# Mutating a nanobody against a HIT domain protein

The target is a HIT domain-containing protein from a Candidatus Saccharibacteria bacterium. All structures and binding effects here are predictions and may be mistaken.

Target sequence: METKNDGQDVVVLETQYWRASLVSDQRSLGRMFVTLLEHKESLSELNEAEFRDLLFVTKSLEGSLRETYQPTHFNWSCLMNNAVRDCQPTHVHWHLHPRYDREVIVNGETFIDGNDDKIPHHASPETLEIIRSDLVNNIPEDI

Starting nanobody: EVQLVESGGGLVQAGGSLRLSCVASGIYLSDYYMAWYRQPPGNERDWVATIFLSLIGYADSVKGRFTVSRDNAKNTLYLQMNSLEPEDTATYYCWDDENEIWGQGTLVTVSS

This is the structural model for those sequences.
């Protein structure tokens, strides 16, 4: 496995070790992947610099989300979805799910957080860019 | 409903090239671990290539000959196959790892 950027990610933040990009399915507004830039297959393979930088990433992203959309809380999960065959590798990435107790409207699209709803909400490319831009602009400068 | 539809298979002479497509509906493929598998006649499915965000991986047997790519605007996954060999003869499948969904497959036959 190797990391190649094809320019199609909707990037909110990139550090020395992590890239945060918006998920197209915005069933909870501000959903992101936070992906380790170096290929590693488990959290125990991370070094201290990578973990410390993740602390900076969490403060940056949660701070920006609080300022922009006022979620009630954040769910973080590190899911190593299956390499279903013996040759398909895994890779360290976090799912960031901001959660809400109210509707939020962005670019005329209404985002409603369903408790157990698995129905996707694919934000338009224009709306995704507005979300990205607003989040980037609200990243705290003082971390 | 999630669906994956492969196309672009056919008959090609050894040394030739083909480009396979997988069009997704019901999901945005950019959000998922997407892969190509192949099933040679009378054999099990074998992993070929994986793409997730910036992460790309290939089976050793296809490295340097095959290239996986995506076009998020078209919700389409591609497999460019160059320098094809008779051993590449198989039905090629698109796979969504998280939802555990297969496409119907597209047959590639490489003649000597």
């Amino acid at each position: 496995m190797e990391t190649k950027n094809d320019g199609q990610d909707v990037v909110v933040l990139e550090t020395q070790y992590w890239r945060a990009s918006l998920v197209s399915d915005q069933r909870s507004l501000g959903r992101m992947f936070v992906t380790l830039l170096e290929h590693k297959e488990s959290l125990s393979e991370l070094n201290e610099a990578e973990f410390r930088d993740l602390l900076f990433v969490t403060k940056s992203l949660e701070g920006s989300l609080r300022e922009t959309y006022q979620p009630t809380h954040f769910n973080w999960s590190c899911l190593m979805n299956n390499a279903v065959r013996d040759c398909q590798p895994t890779h360290v990435h976090w799912h960031l799910h901001p959660r809400y107790d109210r509707e939020v409207i962005v670019n005329g699209e209404t985002f409603i957080d369903g408790n157990d709803d698995k129905i996707p909400h694919h934000a338009s490319p224009e709306t995704l860019e507005i979300i990205r831009s607003d989040l980037v602009n609200n990243i705290p400068e003082d971390i | 409903e999630v669906q994956l539809v492969e196309s672009g298979g056919g008959l090609v002479q050894a040394g030739g090239s083909l480009r396979l497509s997988c069009v997704a509906s019901g999901i945005y493929l950019s959000d998922y671990y997407m892969a190509w598998y192949r099933q040679p006649p009378g054999n099990e499915r074998d992993w070929v290539a994986t793409i997730f965000l910036s992460l790309i991986g290939y089976a050793d047997s296809v490295k340097g000959r095959f290239t996986v790519s995506r076009d998020n605007a078209k919700n389409t996954l591609y497999l460019q196959m160059n320098s094809l060999e008779p051993e590449d003869t198989a039905t090629y499948y698109c796979w969504d790892d998280e939802n555990e969904i297969w496409g119907q497959g597209t047959l590639v036959t490489v003649s000597s």

Numbering runs sequentially along each chain, without an antibody scheme.

The nanobody's CDR1 lies against target Val23 to Asp25, His91, His93 and His122. CDR2 spans the target's N-terminus, Phe33 and His39, while framework residues and CDR3 meet the target loop from Asn82 to Pro89. Framework Arg70 forms salt bridges with target Asp6 and Asp9.

Each design mutates the reference, the best nanobody so far, and is compared with it.

## Asp31Glu

Problem: Binder Asp31 touches target Val23 and Ser24 and hydrogen-bonds to the backbone of Ser24 and Asp25. What does lengthening it to glutamate do?

Solution: The modelled interaction gets much weaker, and no reliable bound arrangement emerges. The charge is unchanged, so the extra carbon probably pushes the carboxylate beyond its backbone partners.

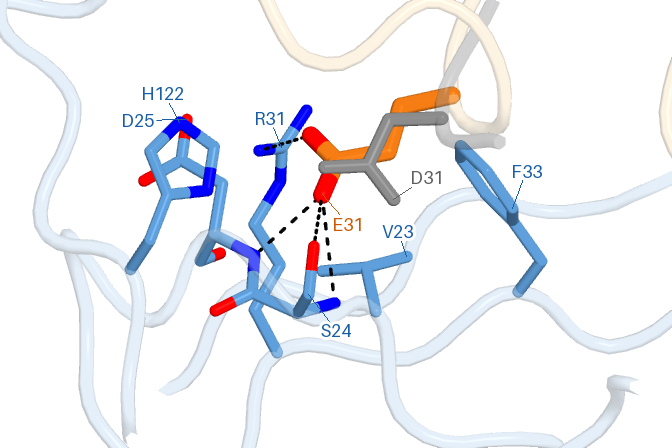
Asp31Glu near target Val23, Ser24 and Asp25, with the old side chain gray, the new one orange and target residues blue. Here and below, any dashes link polar atoms that lie close in one sampled model; a bond that most other predictions lack is treated as absent in the text.

## Leu55Tyr

Problem: Binder Leu55 rests against target Met1, His39 and His91. How does tyrosine fare here?

Solution: It weakens the modelled interaction. Tyr55 keeps those neighbours and adds a hydrogen bond to His39, but binder Ser30 and Asp97 lose hydrogen bonds. Accommodating the polar ring may cost more than it returns.

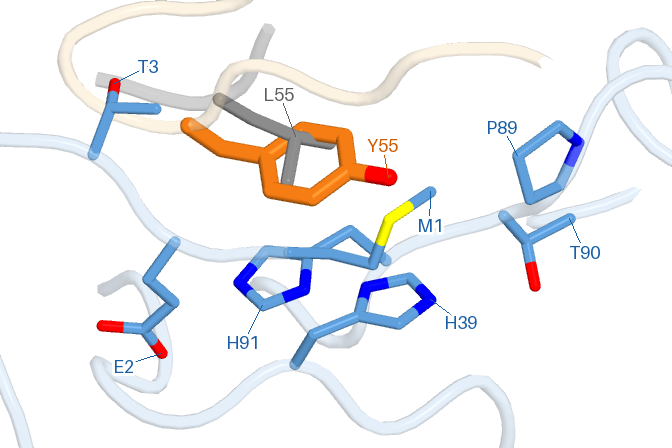
Leu55Tyr beside target Met1, His39 and His91.

## Leu55Asn

Problem: What if binder Leu55 meets target Met1, His39 and His91 as the similarly sized asparagine?

Solution: The modelled interaction becomes far weaker, with no dependable placement of the nanobody. An amide is costly to remove from water, which suggests that this site prefers a nonpolar group.

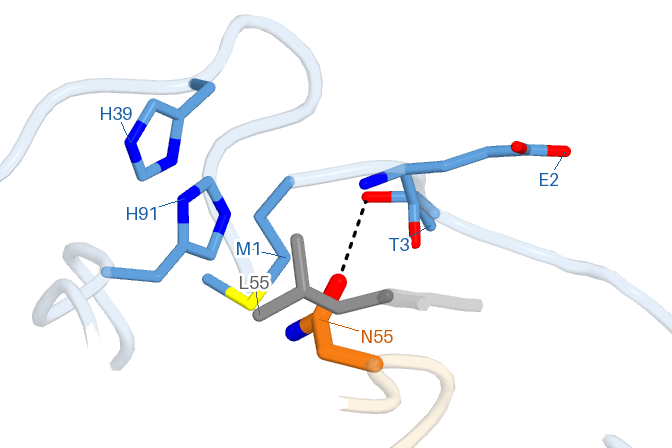
Leu55Asn with target Met1, His39 and His91.

## Tyr33Phe

Problem: Binder Tyr33 hydrogen-bonds to the backbone of target His91 and touches His93. What follows from removing its hydroxyl?

Solution: The modelled interaction gets stronger, and this design becomes the reference. Phe33 gives up the hydrogen bond but nestles against target Asn81, His91 and His93. The ring probably settles better without a hydroxyl to satisfy.

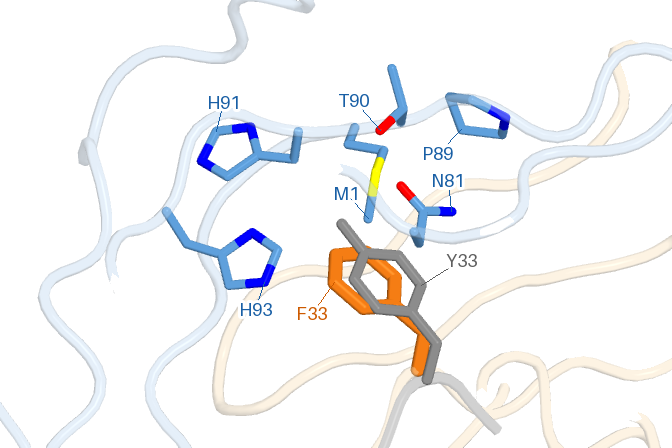
Tyr33Phe among target Asn81, His91 and His93.

## Tyr28Asp

Problem: Binder Tyr28 leans on target Ser24 and His122. How does a small acid compare?

Solution: The modelled interaction stays about the same, so the reference stands. Asp28 touches and hydrogen-bonds to both residues, while binder Ser30 and Asp31 each lose a bond to Ser24. The gains and losses may cancel.

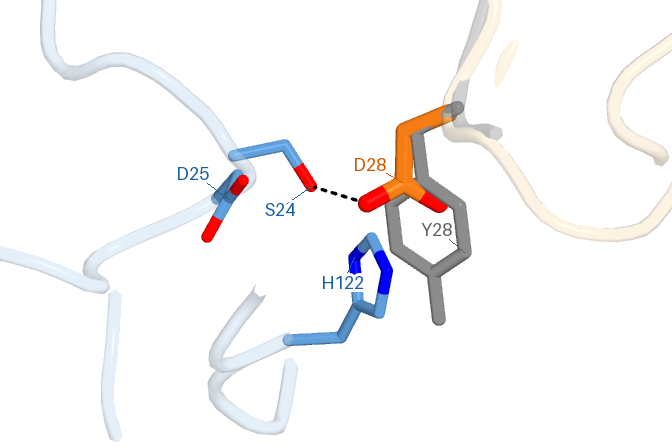
Tyr28Asp next to target Ser24 and His122.

## Thr50Glu

Problem: In the reference, binder Thr50 only grazes target Met1, Gln88 and Pro89. What happens with glutamate?

Solution: A much weaker modelled interaction results, without a trustworthy structure of the complex. A longer, charged side chain may be crowded here, and none of these neighbours has a positive side chain to offset it.

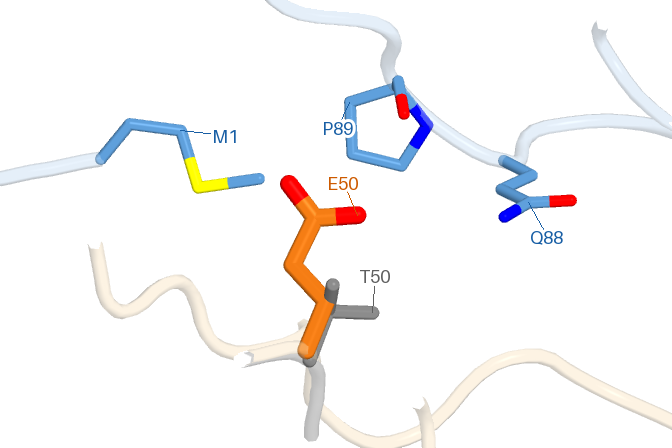
Thr50Glu near target Met1, Gln88 and Pro89.

## Phe52Tyr

Problem: Binder Phe52 lies against target Phe33 and His93. What is the effect of adding a hydroxyl?

Solution: The modelled interaction weakens sharply, and the nanobody's position becomes uncertain. The hydroxyl may clash with the target or be buried without a partner.

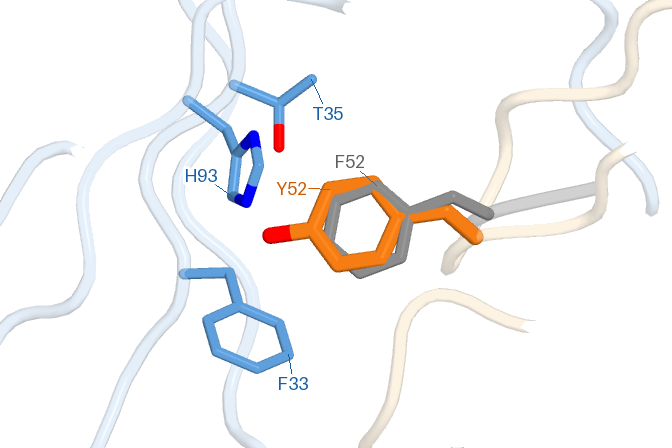
Phe52Tyr facing target Phe33, Thr35 and His93.

## Ile56Met

Problem: Binder Ile56 touches target Lys4 and makes a backbone-to-backbone hydrogen bond with Glu2. How does flexible methionine compare?

Solution: The modelled interaction is essentially unchanged. Met56 keeps both contacts, as one might expect when the hydrogen bond needs no particular side chain.

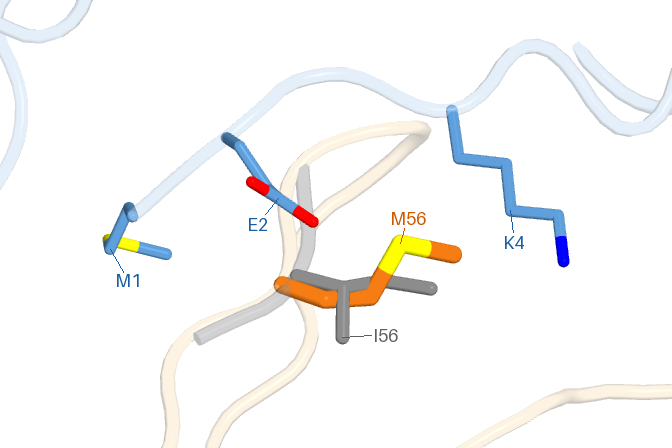
Ile56Met alongside target Glu2 and Lys4.

## Ile56Phe

Problem: What if an aromatic ring replaces binder Ile56 beside target Glu2 and Lys4?

Solution: The modelled interaction holds steady. Phe56 makes the same two contacts, so its extra bulk apparently finds little more to grip.

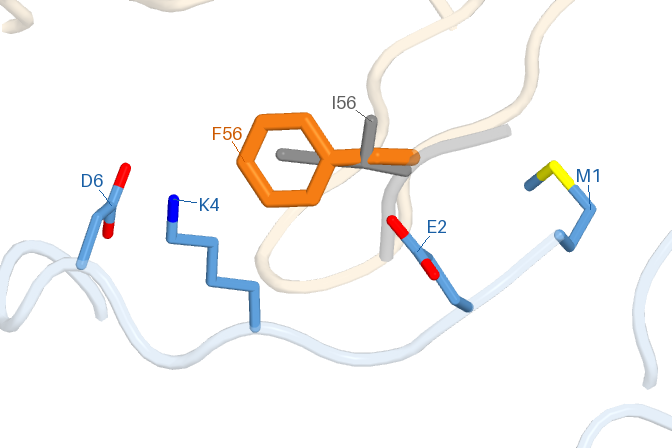
Ile56Phe with target Glu2, Lys4 and Asp6.

## Ile56Leu

Problem: Leucine shifts the branch point of binder Ile56. Does that matter to its contacts with target Glu2 and Lys4?

Solution: There is little change in the modelled interaction, and both contacts persist. The position seems indifferent to hydrophobic shape, and the reference keeps isoleucine.

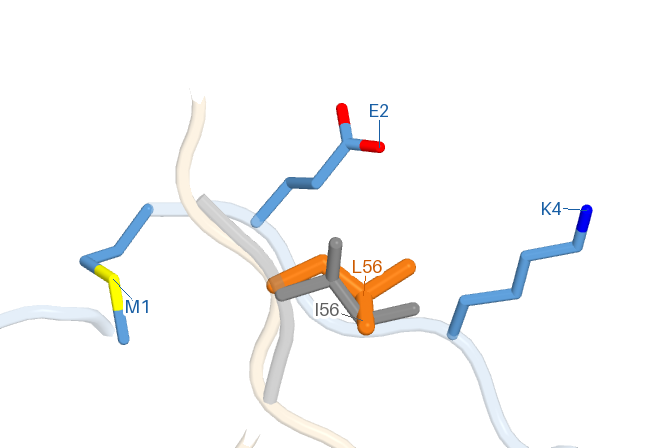
Ile56Leu beside target Glu2 and Lys4.

## Leu55Tyr with Phe33 in place

Problem: In the reference carrying Tyr33Phe, binder Leu55 touches target Thr3 and His91. What does tyrosine do in this setting?

Solution: The modelled interaction gets much weaker. Tyr55 meets target Met1 and His91 without its earlier hydrogen bond to His39, and binder Phe33 loses contact with Asn81. An unsatisfied hydroxyl could be responsible.

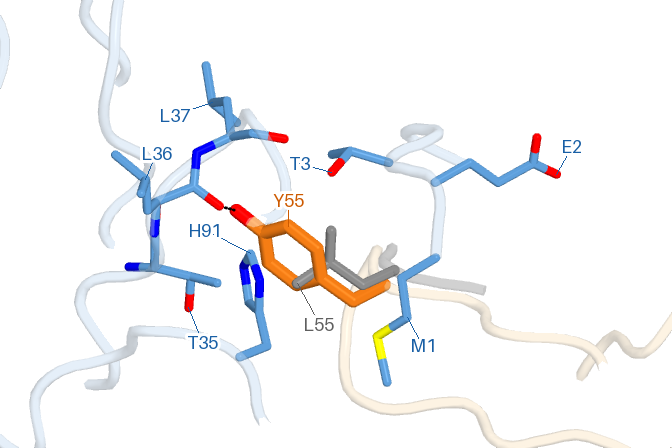
Leu55Tyr near target Met1, Thr3 and His91.

## Leu55Phe

Problem: How does phenylalanine fare in place of binder Leu55, next to target Thr3 and His91?

Solution: It strengthens the modelled interaction, and Leu55Phe joins Tyr33Phe in the reference. The ring contacts target Met1, Thr35, Leu37 and His91. Taken with tyrosine and asparagine, this points to a site that welcomes hydrophobic bulk but resists polar groups.

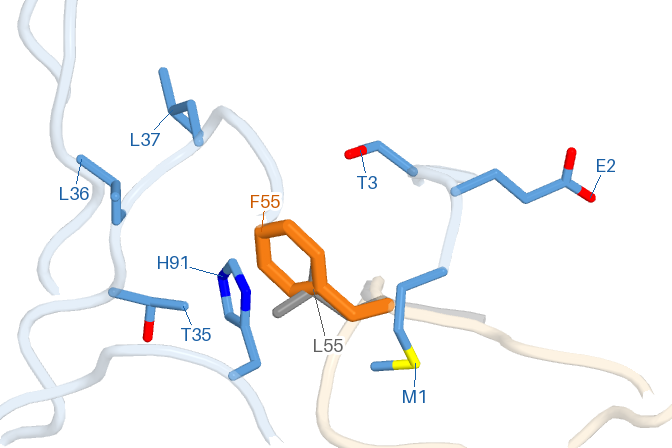
Leu55Phe among target Met1, Thr35, Leu37 and His91.

## Phe33Val

Problem: Binder Phe33 now touches target Asn81, Thr90, His91 and His93. What does the smaller valine do?

Solution: The modelled interaction gets weaker, so phenylalanine stays. Of those neighbours, Val33 retains only Asn81. Being nonpolar seems insufficient without the reach of a ring.

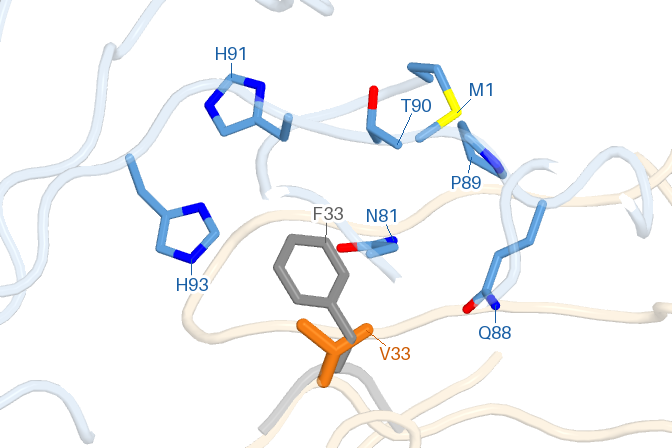
Phe33Val with target Asn81, Thr90, His91 and His93.

## Gly57Trp

Problem: Binder Gly57 just brushes target Met1. What happens when it becomes tryptophan?

Solution: The modelled interaction grows stronger, and the reference takes on Gly57Trp. The indole lies against target Met1, His39, Pro89 and His91 and hydrogen-bonds to His39. It probably fills space that glycine leaves empty, outweighing binder Phe55's lost contact with His91.

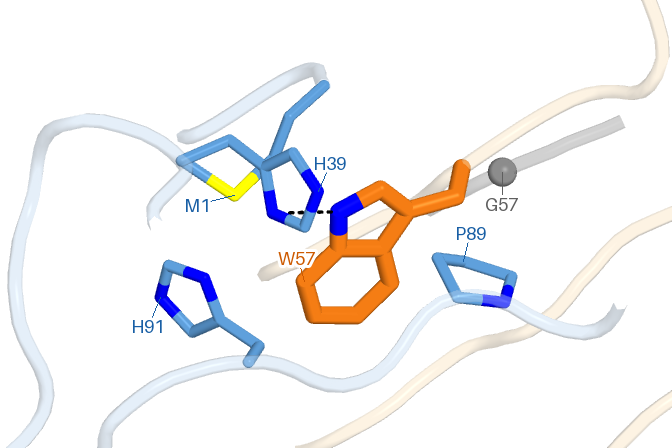
Gly57Trp amid target Met1, His39, Pro89 and His91.

## Trp57Ser

Problem: Binder Trp57 touches target Met1, His39, Pro89 and His91. How does serine, which can also donate a hydrogen bond, compare?

Solution: The modelled interaction is far weaker. Ser57 reaches only Met1 and makes no bond to His39. Like glycine, it appears too small to fill the site.

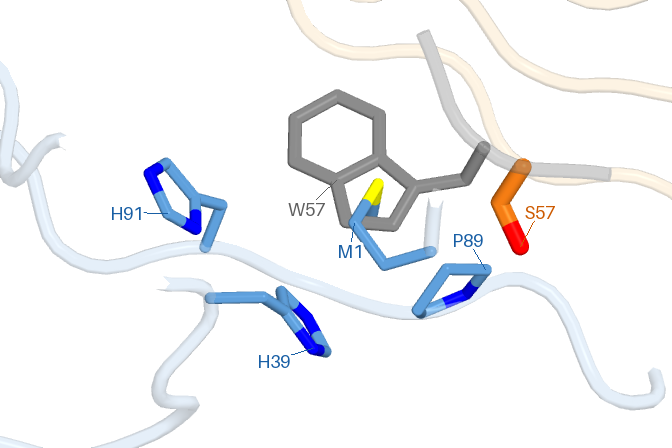
Trp57Ser near target Met1, His39, Pro89 and His91.

## The resulting nanobody

The best design carries Tyr33Phe, Leu55Phe and Gly57Trp, and its modelled interaction is far stronger than that of the starting nanobody.

Final sequence: EVQLVESGGGLVQAGGSLRLSCVASGIYLSDYFMAWYRQPPGNERDWVATIFLSFIWYADSVKGRFTVSRDNAKNTLYLQMNSLEPEDTATYYCWDDENEIWGQGTLVTVSS

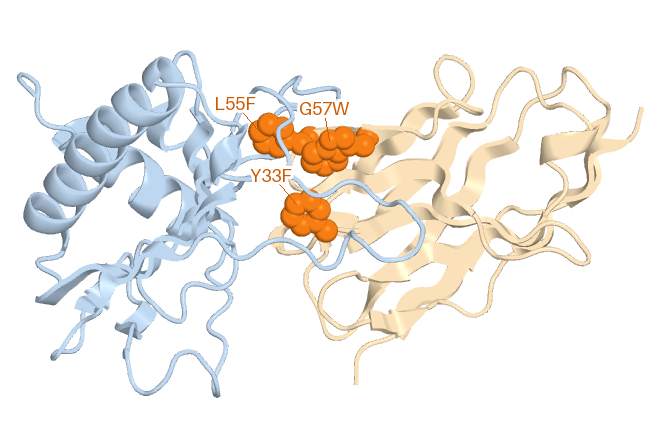
The final complex, with the target pale blue, the binder pale orange and the mutated side chains as orange spheres.

## What this target wants

The predictions favor an aromatic core on the binder. Phenylalanine suits position 33, against target Asn81 and His93; position 52, against target Phe33 and His93; and position 55, against target Met1, Thr35 and Leu37. At position 57 they favor tryptophan, which spans target Met1, Pro89 and His91 and hydrogen-bonds to His39.

Around this core, they favor the short Asp31 against the target backbone at Ser24 and Asp25. Binder Arg70 keeps its salt bridges to target Asp6 and Asp9, though its contribution is untested. Position 28 accepts tyrosine or aspartate, and position 56 accepts several hydrophobic shapes.

The predictions argue against tyrosine at binder positions 33, 52 and 55, asparagine at 55, glutamate at 31 or 50, and small side chains at 33 or 57.